# Variants of a helical minibinder against the transcriptional regulator MraZ

## The target site and the starting interface

The chemical problem at this site is one of mixed charge. Arginines and a lysine lie beside aspartates and glutamates, with polar side chains between them and little greasy surface. A binder therefore has to place negative charge near the basic residues without crowding the acidic ones, and has to make good use of the few places where nonpolar contact is possible.

The target was MraZ from Actinomycetota, a member of a family of bacterial DNA-binding transcriptional regulators. The binder was a 77-residue helical minibinder. Whether a change raises, lowers or preserves binding was judged computationally, and the structures were likewise modelled, not measured.

Target sequence: MFLGEFQHSLDAKGRIILPSKIRSELESGLVITRAPDGCLWVMARADFYAWADRLRERARMGDPRWRDVLRFIFSGAHEDRPDRQGRISVPEHLREHAGLEREVTIAGADDRIEVWKRERWEERRAAAAARMGEDLGDLGF

Starting binder sequence: SADDVSDEEVARAIARLRRLREQGFKSEILEQFDDDDLELIAAYERGELTPDERHDIKLYVPNIREFVARIEERARQ

Predicted starting complex, target first:
Amino acid sequence: MFLGEFQHSLDAKGRIILPSKIRSELESGLVITRAPDGCLWVMARADFYAWADRLRERARMGDPRWRDVLRFIFSGAHEDRPDRQGRISVPEHLREHAGLEREVTIAGADDRIEVWKRERWEERRAAAAARMGEDLGDLGF
Amino acid sequence: SADDVSDEEVARAIARLRRLREQGFKSEILEQFDDDDLELIAAYERGELTPDERHDIKLYVPNIREFVARIEERARQ
Repeated sequence: MFLGEFQHSLDAKGRIILPSKIRSELESGLVITRAPDGCLWVMARADFYAWADRLRERARMGDPRWRDVLRFIFSGAHEDRPDRQGRISVPEHLREHAGLEREVTIAGADDRIEVWKRERWEERRAAAAARMGEDLGDLGF
Repeated sequence: SADDVSDEEVARAIARLRRLREQGFKSEILEQFDDDDLELIAAYERGELTPDERHDIKLYVPNIREFVARIEERARQ
């Protein structure tokens, strides 16, 4: 389980030092891929394949949108392991997808972490908070 | 983050690492640090870092400190 948010930096060679709290859960292997909302997803390797099995089950329901999501996620996927410095390399095509610059945010999202361009994360969080207030109000909170 | 690390902290971390190299811990250093890391450290020692590299070396100071502390502790045993 991944919790919290961390301000981090991409180095000049396209690498990120994983926060120590997160590193141990990913040290046996991870998958990094593009997410539809313009970030990167990072998951422990075993969790990625378990999640992908659940996604394939939804795709069998015949909705072509799930097949497109599966194709999008897998075609961008890259397996890696943290090196001895706790770094992962972010392939150039994934950096381009997420628009990553020097400053990034690593956000916990339960069974994965998300890597965002810092400014985009701040915009997304603000928009999500505004929408949540409306949704909770509608639900009687 | 790199903004939390001063130039003096970089200098101290690199000096401690250099002392370990001089004391015969070269193989431990080569096991911990890859060629990119060693090249960055050597460029720092020559005063030849680009602005990006000066930022990057600050990102690695906590890792250098942790490594040096571990080897220094082992050497006292």

In the starting model, binder Asp34, Asp36 and Asp37 formed salt bridges with target Arg87, with Lys13 and Arg15, and with Arg87, respectively. On helix 4, Asp52 and Asp56 paired with target Arg102, Leu59 packed against Ser9 and Asp11, and Tyr60 combined hydrogen bonds with packing on Ile17 and Arg87. Asn63 hydrogen-bonded to Gln85. Each variant below was built on the reference, meaning the best design so far, and replaced it only if predicted to be better.

## The acidic loop, helix 3 and the helix 4 face

The first variant combined D34K + Y60H + N63H, one change in the loop before helix 3 and two on helix 4. It was predicted to bind much more weakly, so the starting design remained the reference. Asp34 had paired with target Arg87, although it also sat near the like-charged Asp83. Tyr60 had bonded to Asp11, Arg15 and Arg87, and Asn63 to Gln85. The variant's placement was too uncertain to read new contacts. Lysine at 34 probably put positive charge near Arg87, but the three effects cannot be separated.

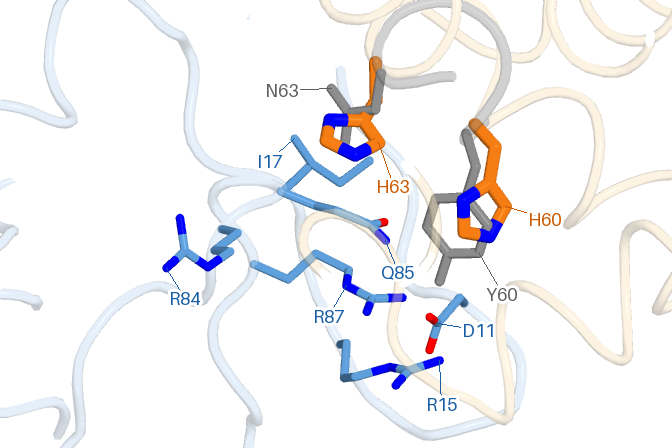
Close-up of Y60H and N63H, with the old side chains in gray, the new ones in orange and target residues Asp11, Arg15, Ile17, Arg84, Gln85 and Arg87 in blue. Throughout, dashed lines are the polar contacts of just the one model drawn; a bond that most other predictions lack is treated as absent in the text.

Q32Y + D36Q + L59K changed the end of helix 2, helix 3 and helix 4. This variant was expected to be a far weaker binder, and the reference stood. Gln32 had used its backbone to bond to target Gln85, Asp36 had paired with Lys13 and Arg15, and Leu59 had packed on Ser9 and Asp11. No reliable new pose emerged. Glutamine is neutral, so the loss of charge beside two basic residues is a plausible contributor.

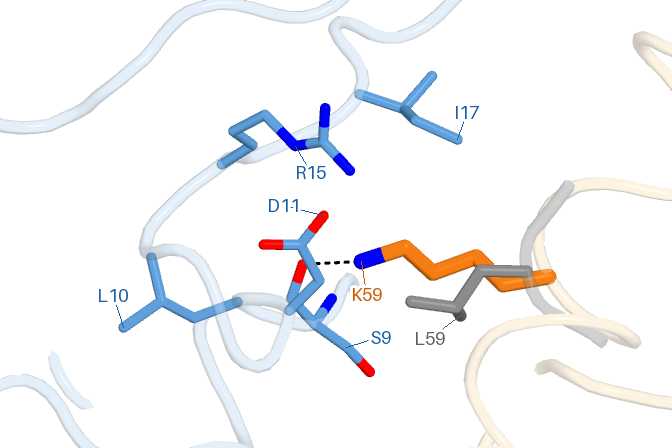
Close-up of L59K, with target residues Ser9, Leu10, Asp11, Arg15 and Ile17.

The same stretch was changed differently in Q32A + F33L + D36N. The combination was predicted to destabilize the complex severely and was not kept. Phe33, in the loop after helix 2, had packed on target Gln85, next to the backbone contact from Gln32. Asparagine is close to aspartate in size but uncharged, so it could not have kept the salt bridges to Lys13 and Arg15. With the variant's pose unresolved, the share of each change stayed unknown.

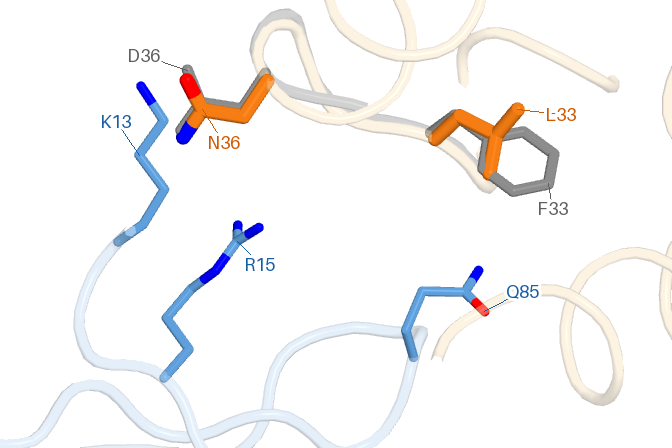
Close-up of D36N and F33L, with target residues Lys13, Arg15 and Gln85.

H55R + D56G + Y60V altered three helix 4 positions. Binding was predicted to weaken greatly, leaving the starting design in place. His55 had packed on target Arg102. Asp56 had paired with Arg102, bonded to the backbone of Ala12 and packed on Asp11 and Ala12, while Tyr60 had supplied its bonds and packing nearby. Glycine has no side chain with which to replace Asp56's contacts, though the model gave no dependable view of the new interface.

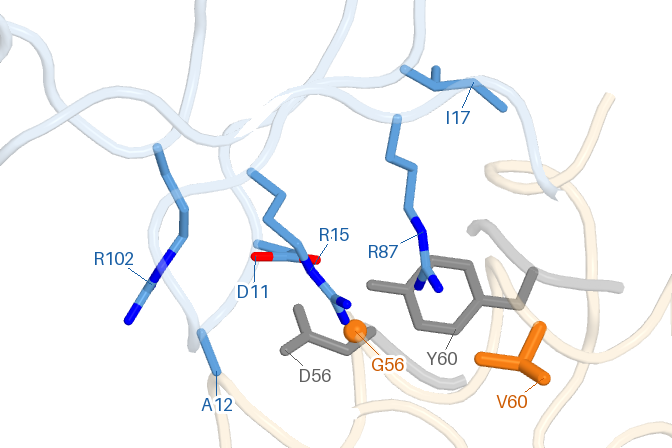
Close-up of Y60V and D56G, with target residues Asp11, Ala12, Arg15, Ile17, Arg87 and Arg102.

## Helix 4 opposite Ser9 and Arg102

H55Y was tested alone. The variant was predicted to bind more tightly and became the new reference. His55 had touched only Arg102; Tyr55 kept that packing, added packing on target Ser9 and hydrogen-bonded to it. A larger aromatic side chain with a hydroxyl group probably suited this polar patch better. Elsewhere, binder Asp3 came close to the like-charged Glu103, a possible blemish.

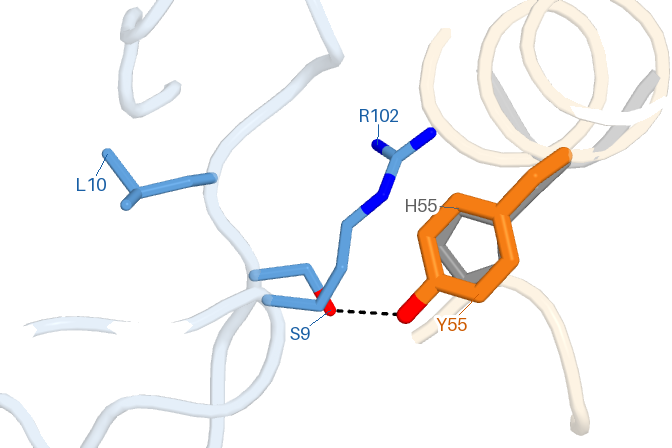
Close-up of H55Y, with target residues Ser9, Leu10 and Arg102.

D34L + D52E + Y60V was built on that reference. It was expected to be a much weaker binder and was set aside. Leu34 packed on target Asp83 and Arg84 but lost the salt bridge to Arg87. Glu52 kept only marginal contact with Ala12 and Arg102, where Asp52 had packed and paired. Val60 made no lasting contact, whereas Tyr60 had bonded to Asp11 and Arg87 and packed on both and on Ile17. Ser1 gained packing on His8, Phe33 a backbone bond to Arg84, and Tyr55 a bond to Glu103. These gains evidently did not compensate in the prediction.

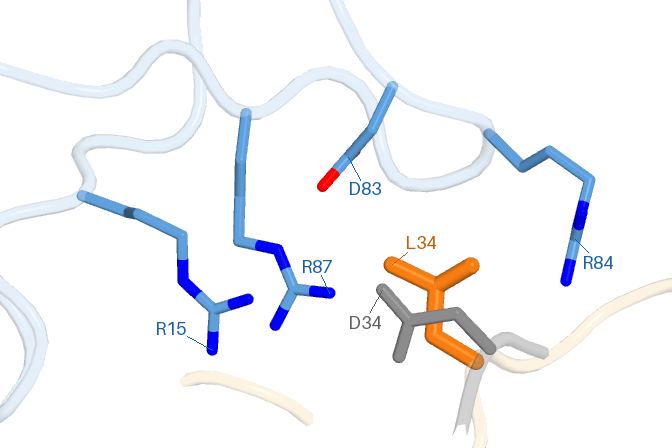
Close-up of D34L, with target residues Arg15, Asp83, Arg84 and Arg87.

D37K + D52E + L59A touched helix 3 and helix 4. The complex was predicted to be strongly destabilized, and the Tyr55 design remained the reference. Asp37 had paired with target Arg87, Asp52 with Arg102, and Leu59 had covered Ser9 and Asp11. Lysine at 37 reversed the charge needed beside an arginine, a likely but unisolated cost. The new contacts could not be assigned with confidence.

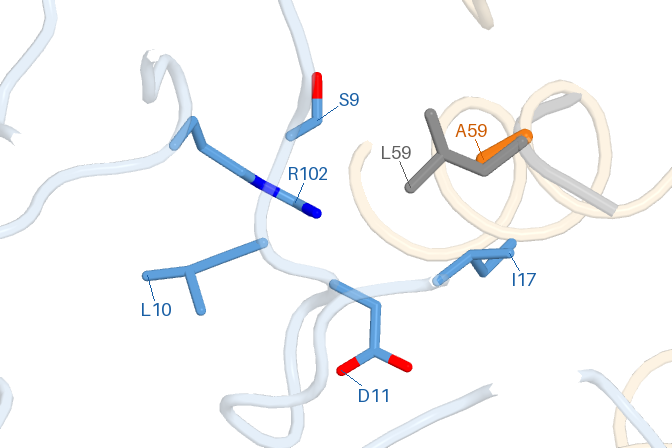
Close-up of L59A, with the variant laid onto the earlier design's pose and target residues Ser9, Leu10, Asp11, Ile17 and Arg102.

F33E + Y55E + D56E placed three glutamates in and around the interface. A large loss of binding was predicted, and none of the changes was carried forward. Phe33 had packed on Gln85, Tyr55 on Ser9 and Arg102, and Asp56 had combined a salt bridge to Arg102 with a bond to the backbone of Ala12. Two aromatic rings gave way to charged chains, which probably cost nonpolar contact, but the uncertain pose left the individual contributions open.

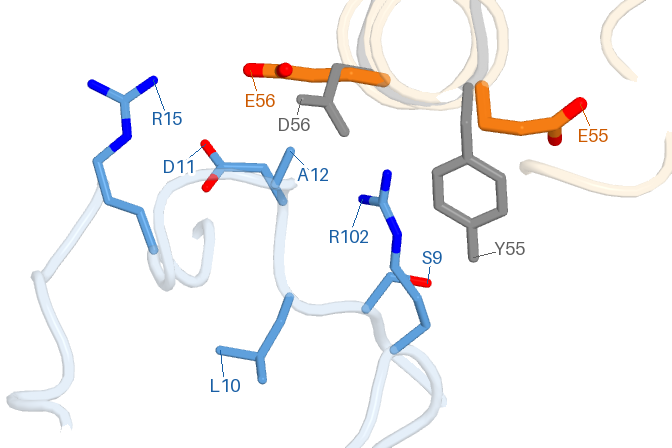
Close-up of D56E and Y55E, with the variant laid onto the earlier design's pose and target residues Ser9, Leu10, Asp11, Ala12, Arg15 and Arg102.

Y60H isolated one position on helix 4. By itself it was predicted to weaken binding greatly, so Tyr60 was retained. The tyrosine had bonded to target Asp11 and Arg87 and packed on Asp11, Ile17 and Arg87. Histidine is also aromatic but smaller and lacks the phenol group, which may explain the loss. Its own contacts could not be established.

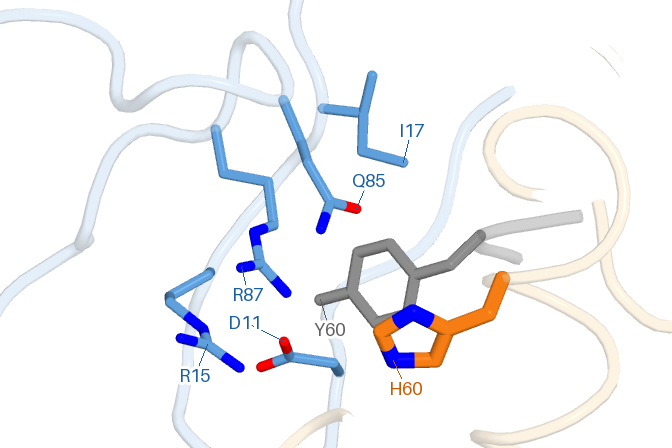
Close-up of Y60H, with target residues Asp11, Arg15, Ile17, Gln85 and Arg87.

D36M + Y55D + Y60V joined a helix 3 change to two on helix 4. It was expected to bind far more weakly, and the reference did not change. Asp36 had packed on target Lys13 and paired with Lys13 and Arg15; methionine, being uncharged, could not preserve that pairing. Tyr55 and Tyr60 had supplied both hydrogen bonds and packing. All three were replaced at once and the pose was unsettled, so no single change can be held responsible.

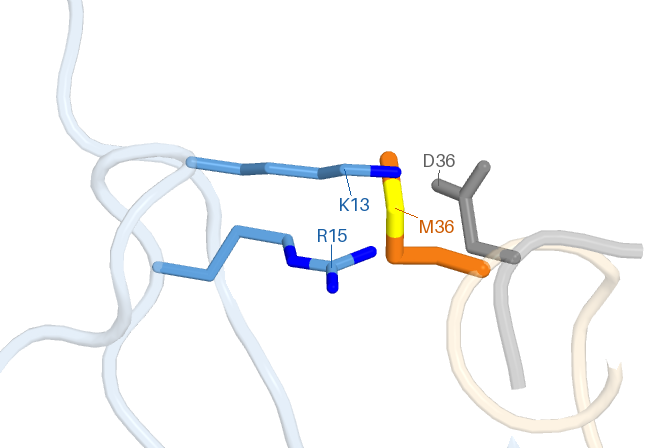
Close-up of D36M, with the variant laid onto the earlier design's pose and target residues Lys13 and Arg15.

F33L + D52P + D56Y changed the loop and two acidic positions on helix 4. The prediction was a much weaker complex, and the earlier design was kept. Asp52 and Asp56 had both paired with target Arg102, and Asp56 had also bonded to the backbone of Ala12. Proline and tyrosine removed both negative charges, a reasonable partial explanation, while Phe33's packing on Gln85 was put at risk too. No trustworthy replacement contacts were seen.

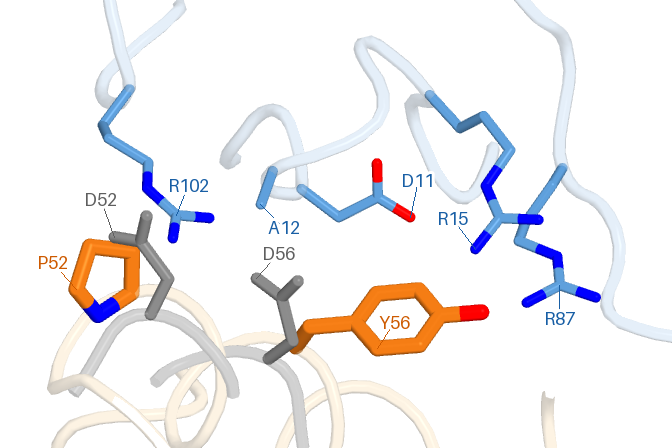
Close-up of D56Y and D52P, with the variant laid onto the earlier design's pose and target residues Asp11, Ala12, Arg15, Arg87 and Arg102.

## The N-terminal loop, helix 2 and Asn63

D3E lengthened an acidic side chain in the N-terminal loop. Binding was predicted to be essentially unchanged, and the reference kept Asp3. Aspartate had sat near target Glu103, and glutamate did the same. The charge was conserved and so was the unfavorable proximity, consistent with a neutral result.

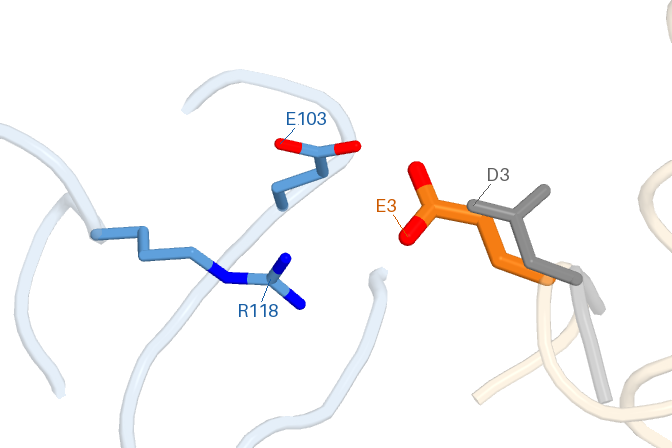
Close-up of D3E, with target residues Glu103 and Arg118.

L30P + Q32M + D36E changed two positions in helix 2 and one in helix 3. The variant was predicted to strengthen binding, and all three changes entered the reference. Glu36 preserved the packing on target Lys13 and the salt bridges to Lys13 and Arg15, as expected from its conserved charge. Met32 exchanged hydrogen bonds to Arg84 and Gln85 for packing on Gln85. Residue 30, previously without contact, made a backbone bond to Arg84 as Glu31 lost one. Asn63 gained a bond to Arg23, while Tyr60 lost its bond to Asp11. The benefit belongs to the set, not to any one change.

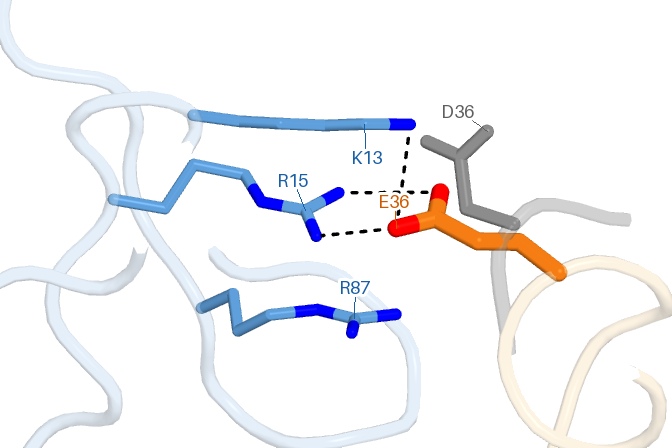
Close-up of D36E, with target residues Lys13, Arg15 and Arg87.

S1G + D56E + E66Q was tried on this new background. It was predicted to bind much more weakly and was discarded. Gly1 lost packing on target His8 and only grazed Gln7 and Ser9. Glu56 kept the bond to the backbone of Ala12 but lost the salt bridge to Arg102. Residue 66 lay at the fringe near Ser20 and Arg23 both before and after. The contact losses were modest beside the size of the predicted drop and do not fully explain it.

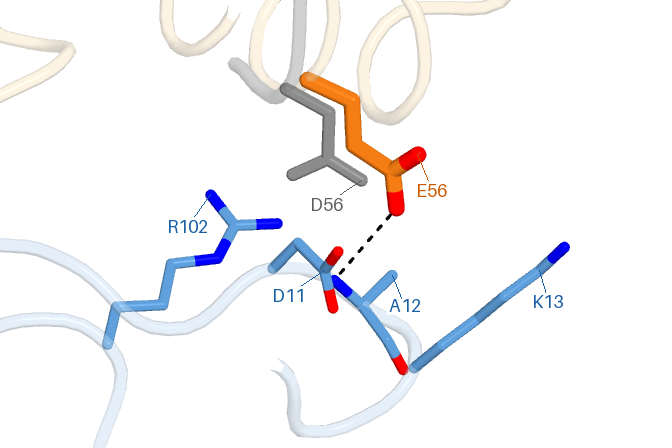
Close-up of D56E, with target residues Asp11, Ala12, Lys13 and Arg102.

N63M tested a single helix 4 position. The variant was expected to be a far weaker binder, and Asn63 stayed. Asparagine had bonded to target Arg23 and to both the side chain and backbone of Gln85; methionine only packed on Gln85. Its nonpolar side chain could not replace those hydrogen bonds, the likeliest reason for the loss. Phe33 also lost its packing on Gln85, while new polar contacts from Glu31, Asp34 and Asp52 apparently fell short of compensating.

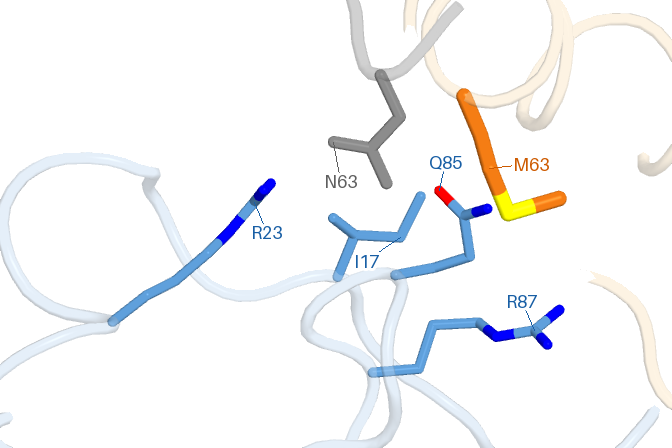
Close-up of N63M, with target residues Ile17, Arg23, Gln85 and Arg87.

## From the N-terminus to the helix 4 core

A2V + D37Y + Y60F spanned the N-terminal loop, helix 3 and helix 4. Binding was predicted to weaken greatly, and the reference was unchanged. Ala2 had made a backbone bond to target Ser9, Asp37 had bonded to Gln85 and paired with Arg87, and Tyr60 had bonded to Arg87. Phenylalanine keeps the ring but lacks the hydroxyl, and tyrosine at 37 lacks the negative charge. Either loss may have mattered; the unresolved pose could not separate them.

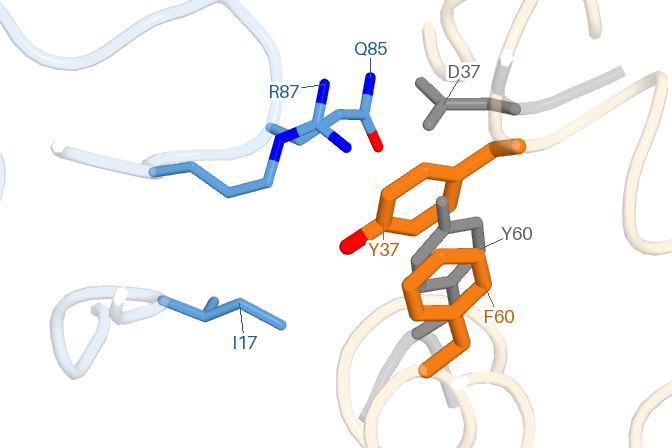
Close-up of D37Y and Y60F, with target residues Ile17, Gln85 and Arg87.

D3E + L38I + L59V revisited the N-terminal loop and changed helices 3 and 4. The combination was predicted to stabilize the complex, and it became the reference. Glu3 still sat near target Glu103 but now packed on it and formed a salt bridge with Arg118. Val59 retained Leu59's packing on Ser9 and Asp11, and residue 38 had no target contact either way. Tyr55 moved from Ser9 to the backbone of Leu10 and Asp11, while Asp56 lost its pairing with Arg102 but packed on Ala12. The new charge pairing at Glu3 may have helped, but the gain cannot be assigned to it alone.

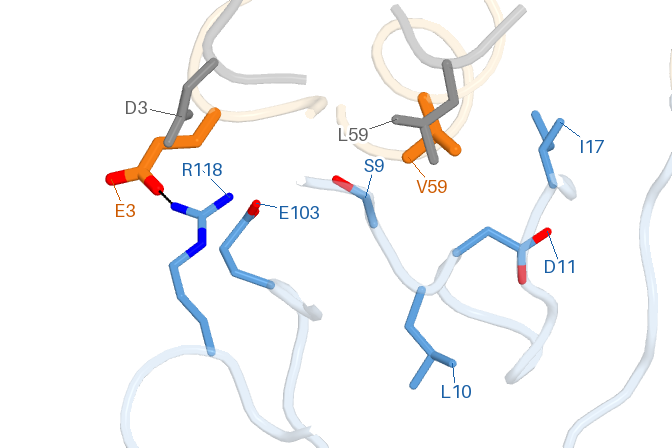
Close-up of L59V and D3E, with target residues Ser9, Leu10, Asp11, Ile17, Glu103 and Arg118.

D56E was then tested alone on this background. It was predicted to destabilize the complex strongly, and Asp56 was retained. Glu56 kept the bond to the backbone of Ala12 and the packing on Asp11, but lost contact with Ala12's side. Asp52 also lost packing on Ala12, and Val59 on Ser9, while Tyr55 gained bonds to Arg102 and Glu103. The longer acid may have fitted less well, but these mixed contacts do not account for so large a predicted drop.

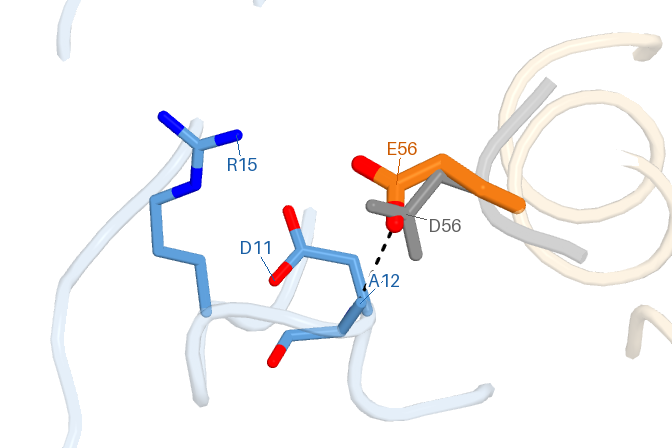
Close-up of D56E, with target residues Asp11, Ala12 and Arg15.

## The overall best design

The best design carried D3E + L30P + Q32M + D36E + L38I + H55Y + L59V. It was predicted to bind far more tightly than the starting design.

Best binder sequence: SAEDVSDEEVARAIARLRRLREQGFKSEIPEMFDDEDIELIAAYERGELTPDERYDIKVYVPNIREFVARIEERARQ

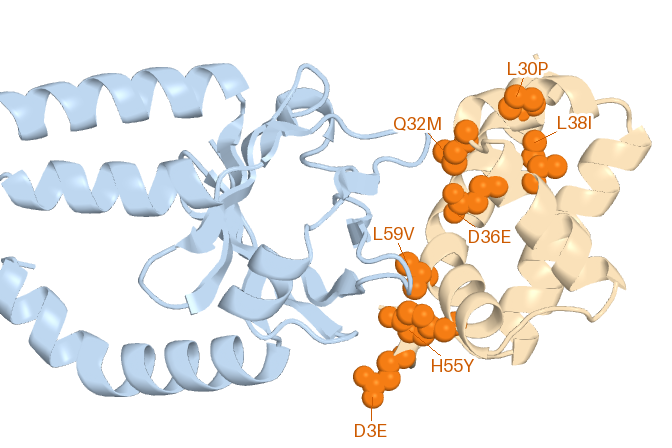
The whole final complex, with the target in pale blue, the binder in pale orange and the side chains that differ from the start shown as orange spheres.

## What this target wants from a binder

The predictions favor a helix 4 face that combines aromatic, polar and compact nonpolar side chains. Tyrosine at 60 has the firmest support, since histidine alone was predicted to be costly, and valine or phenylalanine appeared only in losing combinations. Asparagine at 63 is similarly favored over methionine for its hydrogen bonds to target Arg23 and Gln85. Tyrosine at 55 improved the prediction by itself. Aspartate is favored at 56, where even glutamate alone was predicted to be much weaker, for reasons the contacts leave unclear.

Opposite target Lys13 and Arg15, position 36 seems to need a negative charge: glutamate occurred in a successful set, while neutral replacements occurred only in unsuccessful ones. Aspartates at 34, 37 and 52 also pair with target arginines and are best conserved, although their changes were never isolated. At 59, a small hydrophobic side chain such as valine was compatible with improvement; lysine and alanine appeared only in weaker combinations. Phenylalanine at 33 and methionine at 32 offer packing on Gln85, again with evidence from combinations only.

The predictions advise against placing positive charge beside the target's arginines, and against giving up the hydrogen-bonding groups at 60 and 63 for similar-sized or greasier substitutes. Glutamate at 3 is reasonable but uncertain: alone it was neutral, and its salt bridge to Arg118 appeared only alongside other changes.